# Changes to a nanobody modelled against Bifidobacterium RecX

The target was the regulatory protein RecX from Bifidobacterium.

Target sequence: MISAEDFLKSNPIRLPETGEPEPGAPAQDGDGDSSDQGNRIDSQERGRTRFKRKGRRAYPVHQPKAGGFGASDMAAKEVRPDADSVDACREAALTLLDASARSSGTLAQRLSNKGFTGPTIEQVITRLTQLGLLDDRRYAQDLLRSCLHRTMGERGALNEMTRKGLDRSLSEDVIARAAEEGLFVDSAYELGRKVAKRTEGLAPDVRRRRLWGAGSRKGHNPSLLIQVANDLLADSDTDV

Starting nanobody, numbered sequentially along the chain: EVQLVESGGGLVQAGGSLRLSCVASGITVDNIFRAWYRQPPGNERDWVATILSSFEIYADSVKGRFTVSRDNAKNTLYLQMNSLEPEDTATYYCWDTQRKIWGQGTLVTVSS

In silico complex, binder last:
């Protein structure tokens, strides 16, 4: 069975990074995809519960009337004079892509934030996809390799793809193919080996809790984490 | 061959809601770039909203009131229109940017 580390060795990746220059990834096969990147990046993840506090005993003192501060993206975006210029939008798009690889969804959001109109953005992104300078499937596959290198699980990889503006259907397809190849099982065992090494000498229940915490943060399947713990951290049999 | 067919238009009172559909036939692609446009009576066609891959963008006049979405399994693009105003009265069209194809349009009338 090939580990996630061996898989990454055979399939080098180009990672998008926050901010600073990322390796460009022009690719053919451009089929753009769509997804909601706007302000819903975490909307699927409604942390749950919060206690409602009817009594005002707690700390409402820190609840100034929040309505006063104009929201994060102030209701009015600035309108640029060249909002309909395809040439200006294309130059902005190429500058963004030169700085880092991006999904078409993230690129569209950035161009919208710069004040370009939807029709202008559509035309530019359509053309860049036809030229192979945008390729969301290739970007998703590269992002997945990065996720596996960081020993992430299926949910972790899906969350990362959503955060990076990838279409949900495309993301699920890329992840499903990797799951069929056993890559997330390999990723979980790689995490387990790292935890086992760093928790040598600790009590068995502490080692299991450390693996559970790390694996949950990385989005691994809970049943798989239990299996990994049983295989790699069960060393307290005195009779065997 | 590709066709876009809009439906769901009609008469609605101001403040009401309506949901438009645009069904694409002749293609089955997951990542169709599609947009909604509208043509008010006696005026030119105006852009309303676009869905690209993972991104939605709206004209300022409808932002916060309209929501575009899609169902890839049904090859359908939706426009949910809330808090409708008489100025929203128009024929609404679906547009496929890659193929440069319009639908036939569906009329929305918002009465005061």
């Amino acid at each position: 069975m090939i580990s996630a580390e061996d898989f990454l060795k055979s399939n080098p990746i180009r990672l998008p990074e926050t901010g600073e220059p990322e390796p460009g990834a022009p690719a053919q096969d451009g089929d753009g995809d769509s997804s909601d990147q706007g302000n819903r990046i975490d909307s699927q993840e409604r942390g749950r519960t919060r206690f409602k506090r009817k009594g005002r005993r707690a700390y409402p003192v820190h609840q100034p009337k929040a309505g006063g501060f104009g929201a994060s993206d102030m209701a009015a975006k600035e309108v640029r004079p060249d909002a309909d210029s395809v040439d200006a939008c294309r130059e902005a798009a190429l500058t963004l892509l030169d700085a880092s690889a991006r999904s078409s969804g993230t690129l569209a959001q950035r161009l919208s934030n710069k004040g370009f109109t939807g029709p202008t953005i559509e035309q530019v992104i359509t053309r860049l996809t036809q030229l192979g300078l945008l390729d969301d499937r290739r970007y998703a596959q590269d992002l997945l390799r990065s996720c596996l290198h960081r020993t992430m699980g299926e949910r972790g990889a899906l969350n990362e793809m959503t955060r990076k503006g990838l279409d949900r259907s495309l993301s699920e397809d890329v992840i499903a193919r990797a799951a069929e190849e056993g890559l997330f099982v390999d990723s979980a065992y790689e995490l387990g080996r790292k935890v086992a090494k760093r928790t040598e000498g600790l009590a068995p229940d502490v080692r299991r809790r450390r693996l559970w915490g790390a694996g949950s943060r990385k989005g691994h399947n809970p049943s798989l984490l239990i299996q990994v713990a049983n295989d790699l951290l069960a060393d307290s049999d005195t009779d065997v | 061959e590709v066709q876009l067919v809009e439906s769901g238009g009609g008469l609605v009172q101001a403040g009401g809601s309506l949901r438009l559909s645009c069904v694409a036939s002749g293609i089955t692609v997951d990542n169709i770039f599609r947009a909604w446009y509208r043509q008010p009576p006696g005026n030119e066609r105006d852009w309303v909203a676009t869905i690209l891959s993972s991104f939605e963008i709206y004209a300022d006049s409808v932002k916060g009131r309209f929501t575009v979405s899609r169902d890839n399994a049904k090859n359908t693009l939706y426009l949910q229109m809330n808090s409708l105003e008489p100025e929203d009265t128009a024929t609404y069209y679906c547009w496929d940017t890659q193929r440069k194809i319009w639908g036939q349009g569906t009329l929305v009338t918002v009465s005061s």

All structures and binding effects described here came from prediction, and none was measured.

## Trial 1: N31Q

N31Q left computed binding about level, and the starting design remained the parent. In the binder's CDR1, neither Asn31 nor the slightly longer Gln31 held a lasting contact with RecX. The nanobody shifted on the target, but the extra reach found the amide no partner.

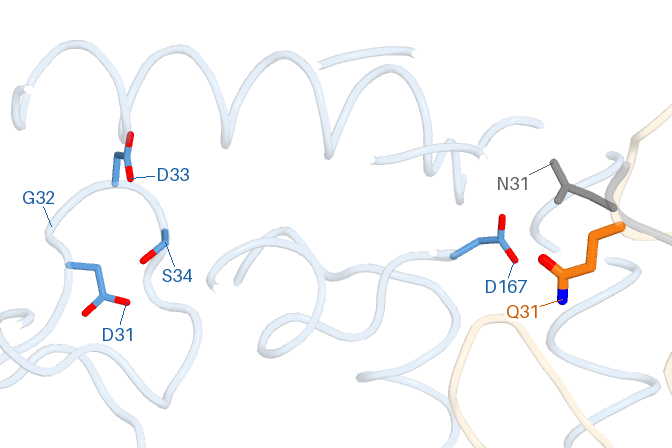
N31Q is shown near target Asp31, Gly32, Asp33, Ser34 and Asp167, with the old side chain gray, the new one orange and target residues blue. In every panel, a dashed line is a polar contact in that particular model; the text follows the consensus of the predictions, so the two can differ.

## Trial 2: D30T

With D30T, computed binding went down sharply, and the change was dropped. Asp30 in the binder's CDR1 had no stable target contact, yet the threonine variant could not be placed reliably on RecX. Losing the charge or adding a branched side chain may have altered the loop, but the contacts offered no explanation.

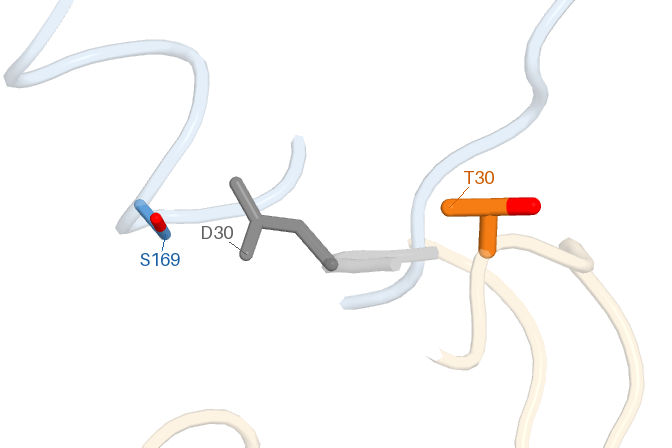
D30T is shown near target Ser169, with the variant laid onto the parent's pose.

## Trial 3: S53A

S53A was computed to be favorable and gave a new parent. Ser53 in the binder's CDR2 had only grazed target Ser104, Asp136 and Asp167. After the nanobody repositioned, Ala53 rested against Asp167. The serine hydroxyl had made no steady hydrogen bond, so removing it may have let the loop settle closer without the cost of burying an unpaired polar group.

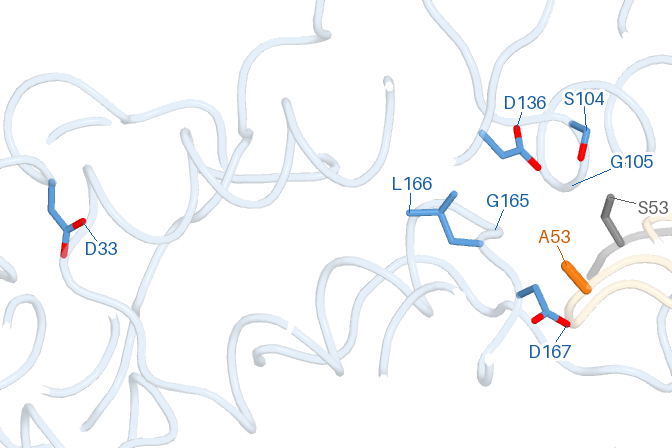
S53A is shown among target residues including Ser104, Asp136 and Asp167.

## Trial 4: D30S

Computed binding went down with D30S, so the parent kept Asp30. Neither aspartate nor serine at this CDR1 position engaged the target consistently, although the binding orientation moved. As with threonine, any effect of removing the carboxylate was probably indirect.

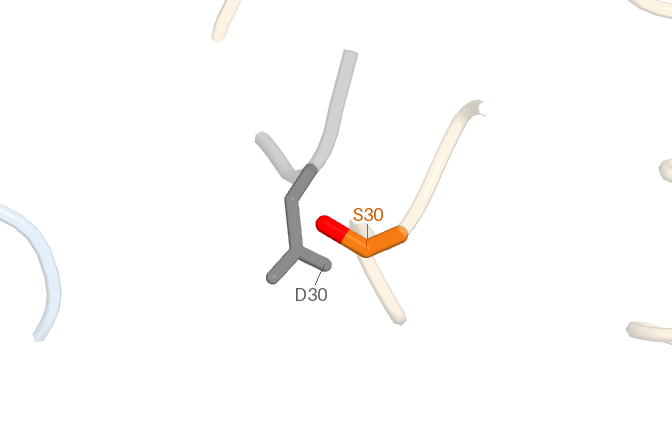
D30S is shown with no target residue close enough to be drawn.

## Trial 5: A35Y + T97Y

A35Y + T97Y was computed to be strongly unfavorable and was discarded. In the parent, CDR1 Ala35 lay at the edge of target Glu122, while CDR3 Thr97 hydrogen-bonded to that glutamate and sat against both it and target Thr126. The variant had no dependable placement. The aromatic rings may have crowded Glu122 and cost the threonine's hydrogen bond, though their separate effects were unknown.

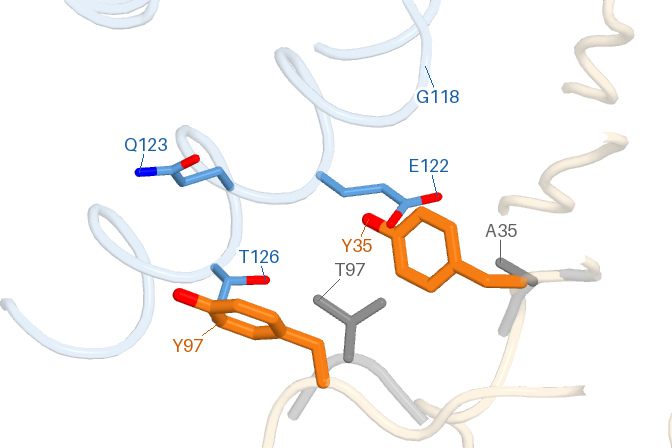
A35Y + T97Y is shown near target Gly118, Glu122, Gln123 and Thr126, with the variant laid onto the parent's pose.

## Trial 6: A53S + E56N

For A53S + E56N, computed binding fell steeply, and the parent stood. Both changes were in the binder's CDR2, where Ala53 had touched target Asp167 and Glu56 had no regular partner. The variant's position on RecX was uncertain. Restoring Ser53 undid an earlier gain, but the starting design had formed a modelled complex with that serine. E56N therefore probably contributed, for reasons the contacts did not reveal.

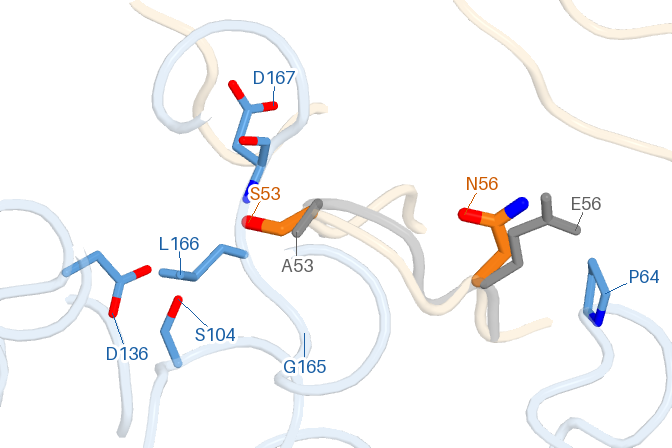
A53S + E56N is laid onto the parent's pose near target residues including Pro64, Ser104, Asp136 and Asp167.

## Trial 7: F33Y + A53W + F55L

F33Y + A53W + F55L was computed to be highly unfavorable and was not kept. The parent's CDR1 Phe33 had covered target Ile121, Glu122 and Ile125. In CDR2, Ala53 had met target Asp167, and Phe55 had lain along target Ala108, Gln109 and Ser112. No convincing complex emerged for the variant. Tryptophan may have been too large for a site that accepted alanine, but the added hydroxyl at 33 or the lost ring at 55 could also have mattered.

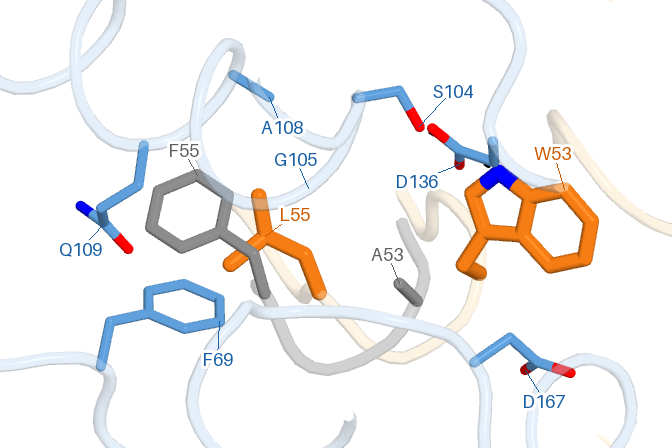
F55L and A53W are shown near target residues including Ser104, Ala108, Gln109 and Asp167.

## Trial 8: A35Y + S54R + W95R

A35Y + S54R + W95R brought a large drop in computed binding, leaving the parent in place. The binder's Ala35 and CDR3 Trp95 had been marginal neighbors of target Glu122, and CDR2 Ser54 had just reached target Gly165. Arginine can pair with glutamate, but the variant was too uncertainly placed to show any such bond. A35Y had now appeared in two poorly ranked combinations, which suggested limited room at 35 without isolating the cause.

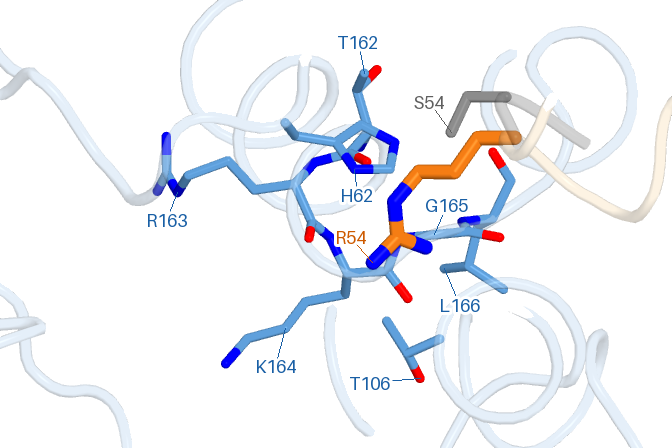
S54R is laid onto the parent's pose near target residues including Thr162, Arg163, Lys164 and Gly165.

## Trial 9: L52I + Q98Y

L52I + Q98Y was computed to be strongly favorable, and this variant became the parent. In the binder's CDR2, Ile52 kept the leucine's contacts with target Ser104 and Ile125 and added Ala108. In CDR3, Gln98 had been unengaged, whereas Tyr98 lay against target Thr126 and Gln130 and made a backbone hydrogen bond to Gln130.

As the nanobody resettled, its Phe33 gained contact with target Thr126 and Thr129, and its Ser54 formed a hydrogen bond between backbones with target Gly165. Isoleucine's branching may have fitted the helical surface better, while the tyrosine ring offered a broad face for packing. The gain could not be divided between them.

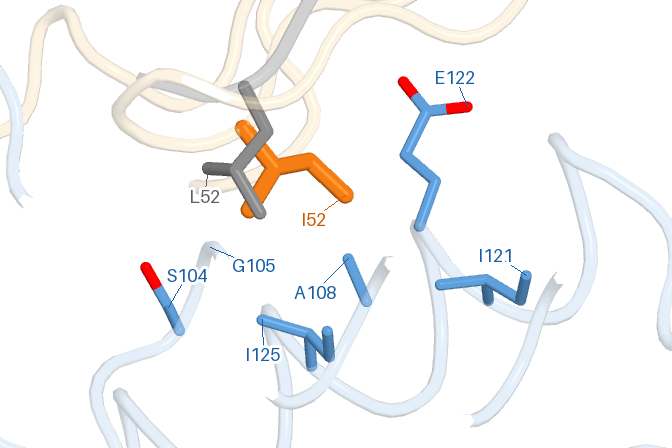
L52I is shown among target residues including Ser104, Ala108, Ile121 and Ile125.

## Trial 10: D30S + F33P + S54N

Computed binding went up with D30S + F33P + S54N, and all three changes were carried forward. The binder's Ser30, like Asp30, made no persistent contact. Its Phe33 had spanned target Ile125, Thr126 and Thr129, while the compact Pro33 sat against Glu122 and Ile125 in an adjusted orientation.

Binder Ser54 had hydrogen-bonded to the backbone of target Gly165. Asn54 instead bonded to the backbones of target Thr162 and Leu166 and nestled against Gly165 and Leu166. An amide can both donate and accept hydrogen bonds, which plausibly suited this exposed backbone, and proline may have stiffened CDR1. D30S alone had been computed to be unfavorable in an earlier parent, so its retention did not show that it helped.

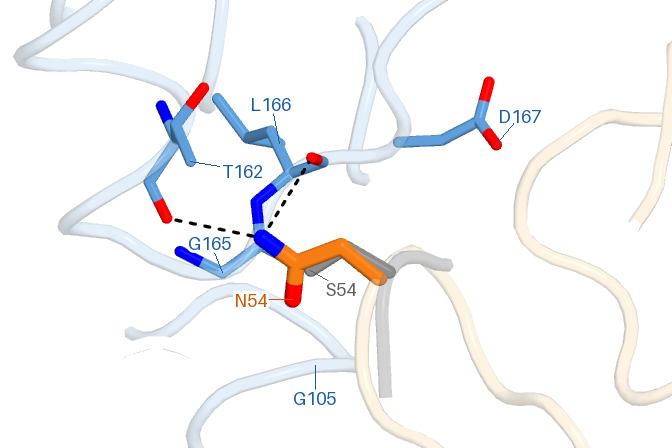
S54N is shown beside target Gly105, Thr162, Gly165, Leu166 and Asp167.

## Trial 11: S30P + Y58F

S30P + Y58F was computed to be roughly neutral and was not adopted. Binder position 30 stayed out of steady contact as proline. In CDR2, Tyr58 had made a backbone hydrogen bond to target Asp73, whereas Phe58 only brushed that residue after the nanobody moved. The bond may have contributed little, unless the proline offset its loss.

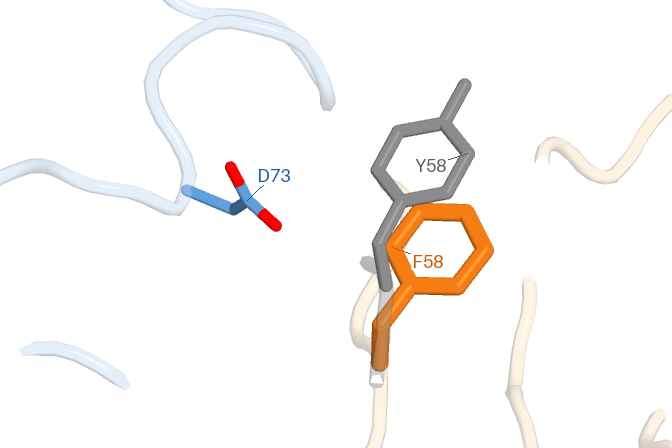
Y58F is shown next to target Asp73.

## Trial 12: W95K

Computed binding hardly moved with W95K, so the parent retained Trp95. Both side chains made only glancing contact with target Glu122, and the lysine formed no steady salt bridge despite its opposite charge. Elsewhere, binder Tyr37 gained a hydrogen bond to Glu122 with no clear net benefit. This parent apparently tolerated a positive charge at 95, a caution against blaming charge alone in trial 8.

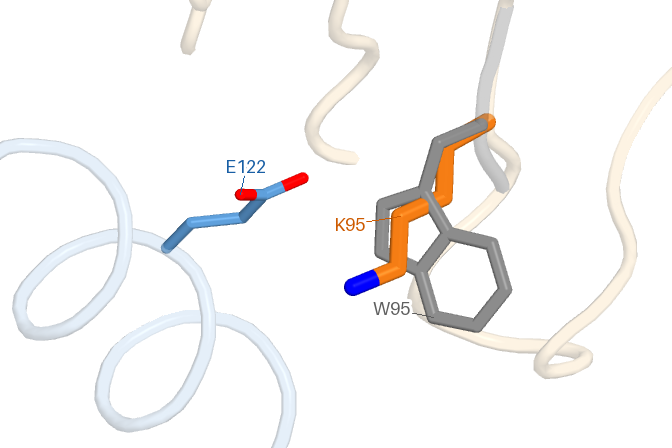
W95K is shown near target Glu122, with the parent laid onto the variant's pose.

## Trial 13: N31Q + A53G + F55V

N31Q + A53G + F55V made little difference to computed binding, and the parent was unchanged. Binder Asn31 had only skimmed target Asp136. Gln31 hydrogen-bonded to target Thr129 and the backbones of Leu134 and Asp136, and also leaned on Asp135. Binder Gly53, like Ala53 in this parent, stayed in loose contact around target Ser104 and Gly165 to Asp167. The smaller binder Val55 kept target Gly105 and Gln109 but gave up Ala108 and Ser112.

The nanobody also shifted. Its Tyr37 and Trp47 gained hydrogen bonds to target Glu122, Tyr37 reached target Pro119, and its Ile57 left target Gly118. The new polar contacts may have roughly balanced the lost packing.

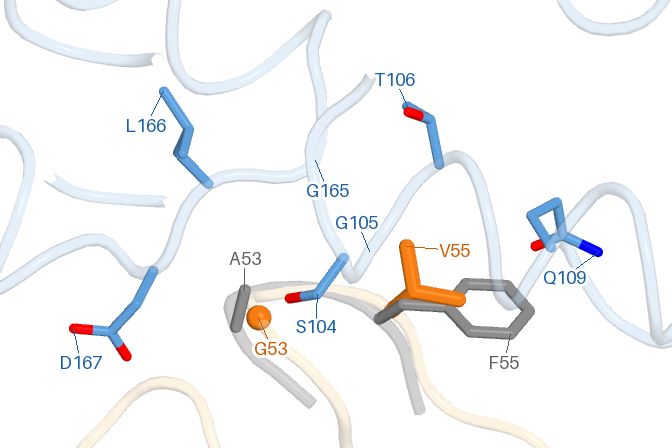
F55V and A53G are shown near target residues including Ser104, Gly105, Gln109 and Asp167.

## Trial 14: I52T + A53P

I52T + A53P was computed to be markedly unfavorable and was set aside. Binder Ile52 had fitted against target Ser104, Ala108, Ile121 and Ile125, with Ala53 loosely held beside it. The variant found no well-defined position. Threonine would put a smaller, polar group against a largely nonpolar patch, and proline could distort the CDR2 backbone. Either or both might explain the loss.

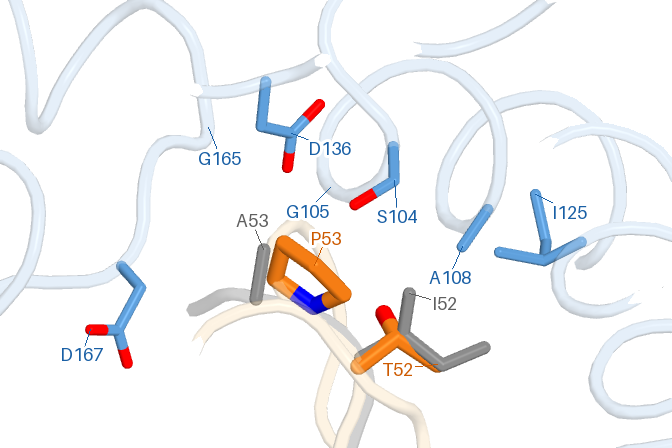
I52T + A53P is laid onto the parent's pose near target residues including Ser104, Ala108, Ile125 and Asp167.

## Trial 15: Y98H

Y98H left computed binding essentially unchanged, and Tyr98 was kept. As the nanobody moved, His98 maintained contact with target Gln130 but lacked the tyrosine's Thr126 contact and backbone hydrogen bond. A smaller ring against Gln130 therefore seemed sufficient in this parent.

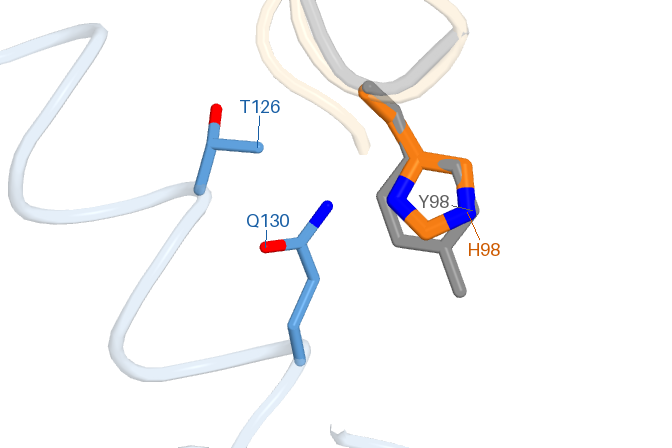
Y98H is shown beside target Thr126 and Gln130.

## The resulting design

The best design was the one from trial 10, carrying D30S + F33P + L52I + S53A + S54N + Q98Y. Its computed binding was far better than that of the start, and its interface was predicted with confidence.

Final sequence: EVQLVESGGGLVQAGGSLRLSCVASGITVSNIPRAWYRQPPGNERDWVATIIANFEIYADSVKGRFTVSRDNAKNTLYLQMNSLEPEDTATYYCWDTYRKIWGQGTLVTVSS

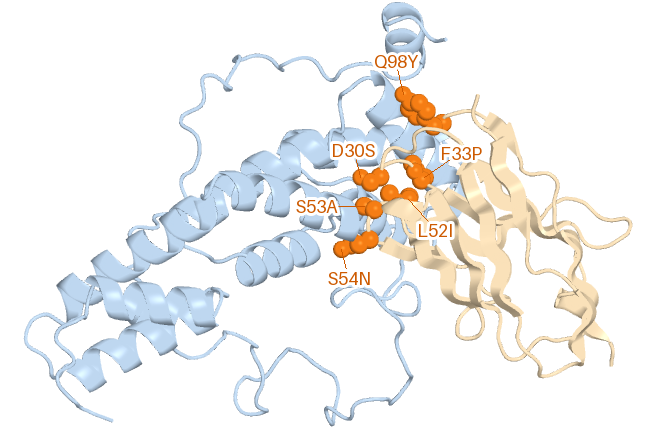
The whole final complex is shown with the target pale blue, the binder pale orange and the side chains that differ from the start as orange spheres.

## What the predictions favored against RecX

The predictions favored nonpolar coverage of the target's helical surface. Binder Ile52 bridged target Ser104, Ala108, Ile121 and Ile125, and binder Phe55 covered target Gly105 through Ser112. The binder's Trp47 and Ile57 lay over target Gly118, while its Pro33 and Thr50 met target Glu122. A ring at binder position 98, tyrosine or histidine, suited target Gln130.

Modest polar side chains completed the modelled interface. Binder Thr97 hydrogen-bonded to target Glu122, and binder Asn54 to the backbone at target Thr162 and Leu166. Beside a small residue at binder position 53, target Asp167 took a salt bridge from framework Arg70 and a hydrogen bond from framework Asn72. Binder Lys63 remained near the like-charged target Lys77, a possible repulsion that went untested.

The results argued against bulky residues at binder positions 35, 53 and 97, arginine at 54, a polar residue at 52 and proline at 53, although all of these came only in combinations. Binder positions 30 and 56 called for care even without steady contacts, and extra hydrogen bonds did not by themselves ensure better predicted binding.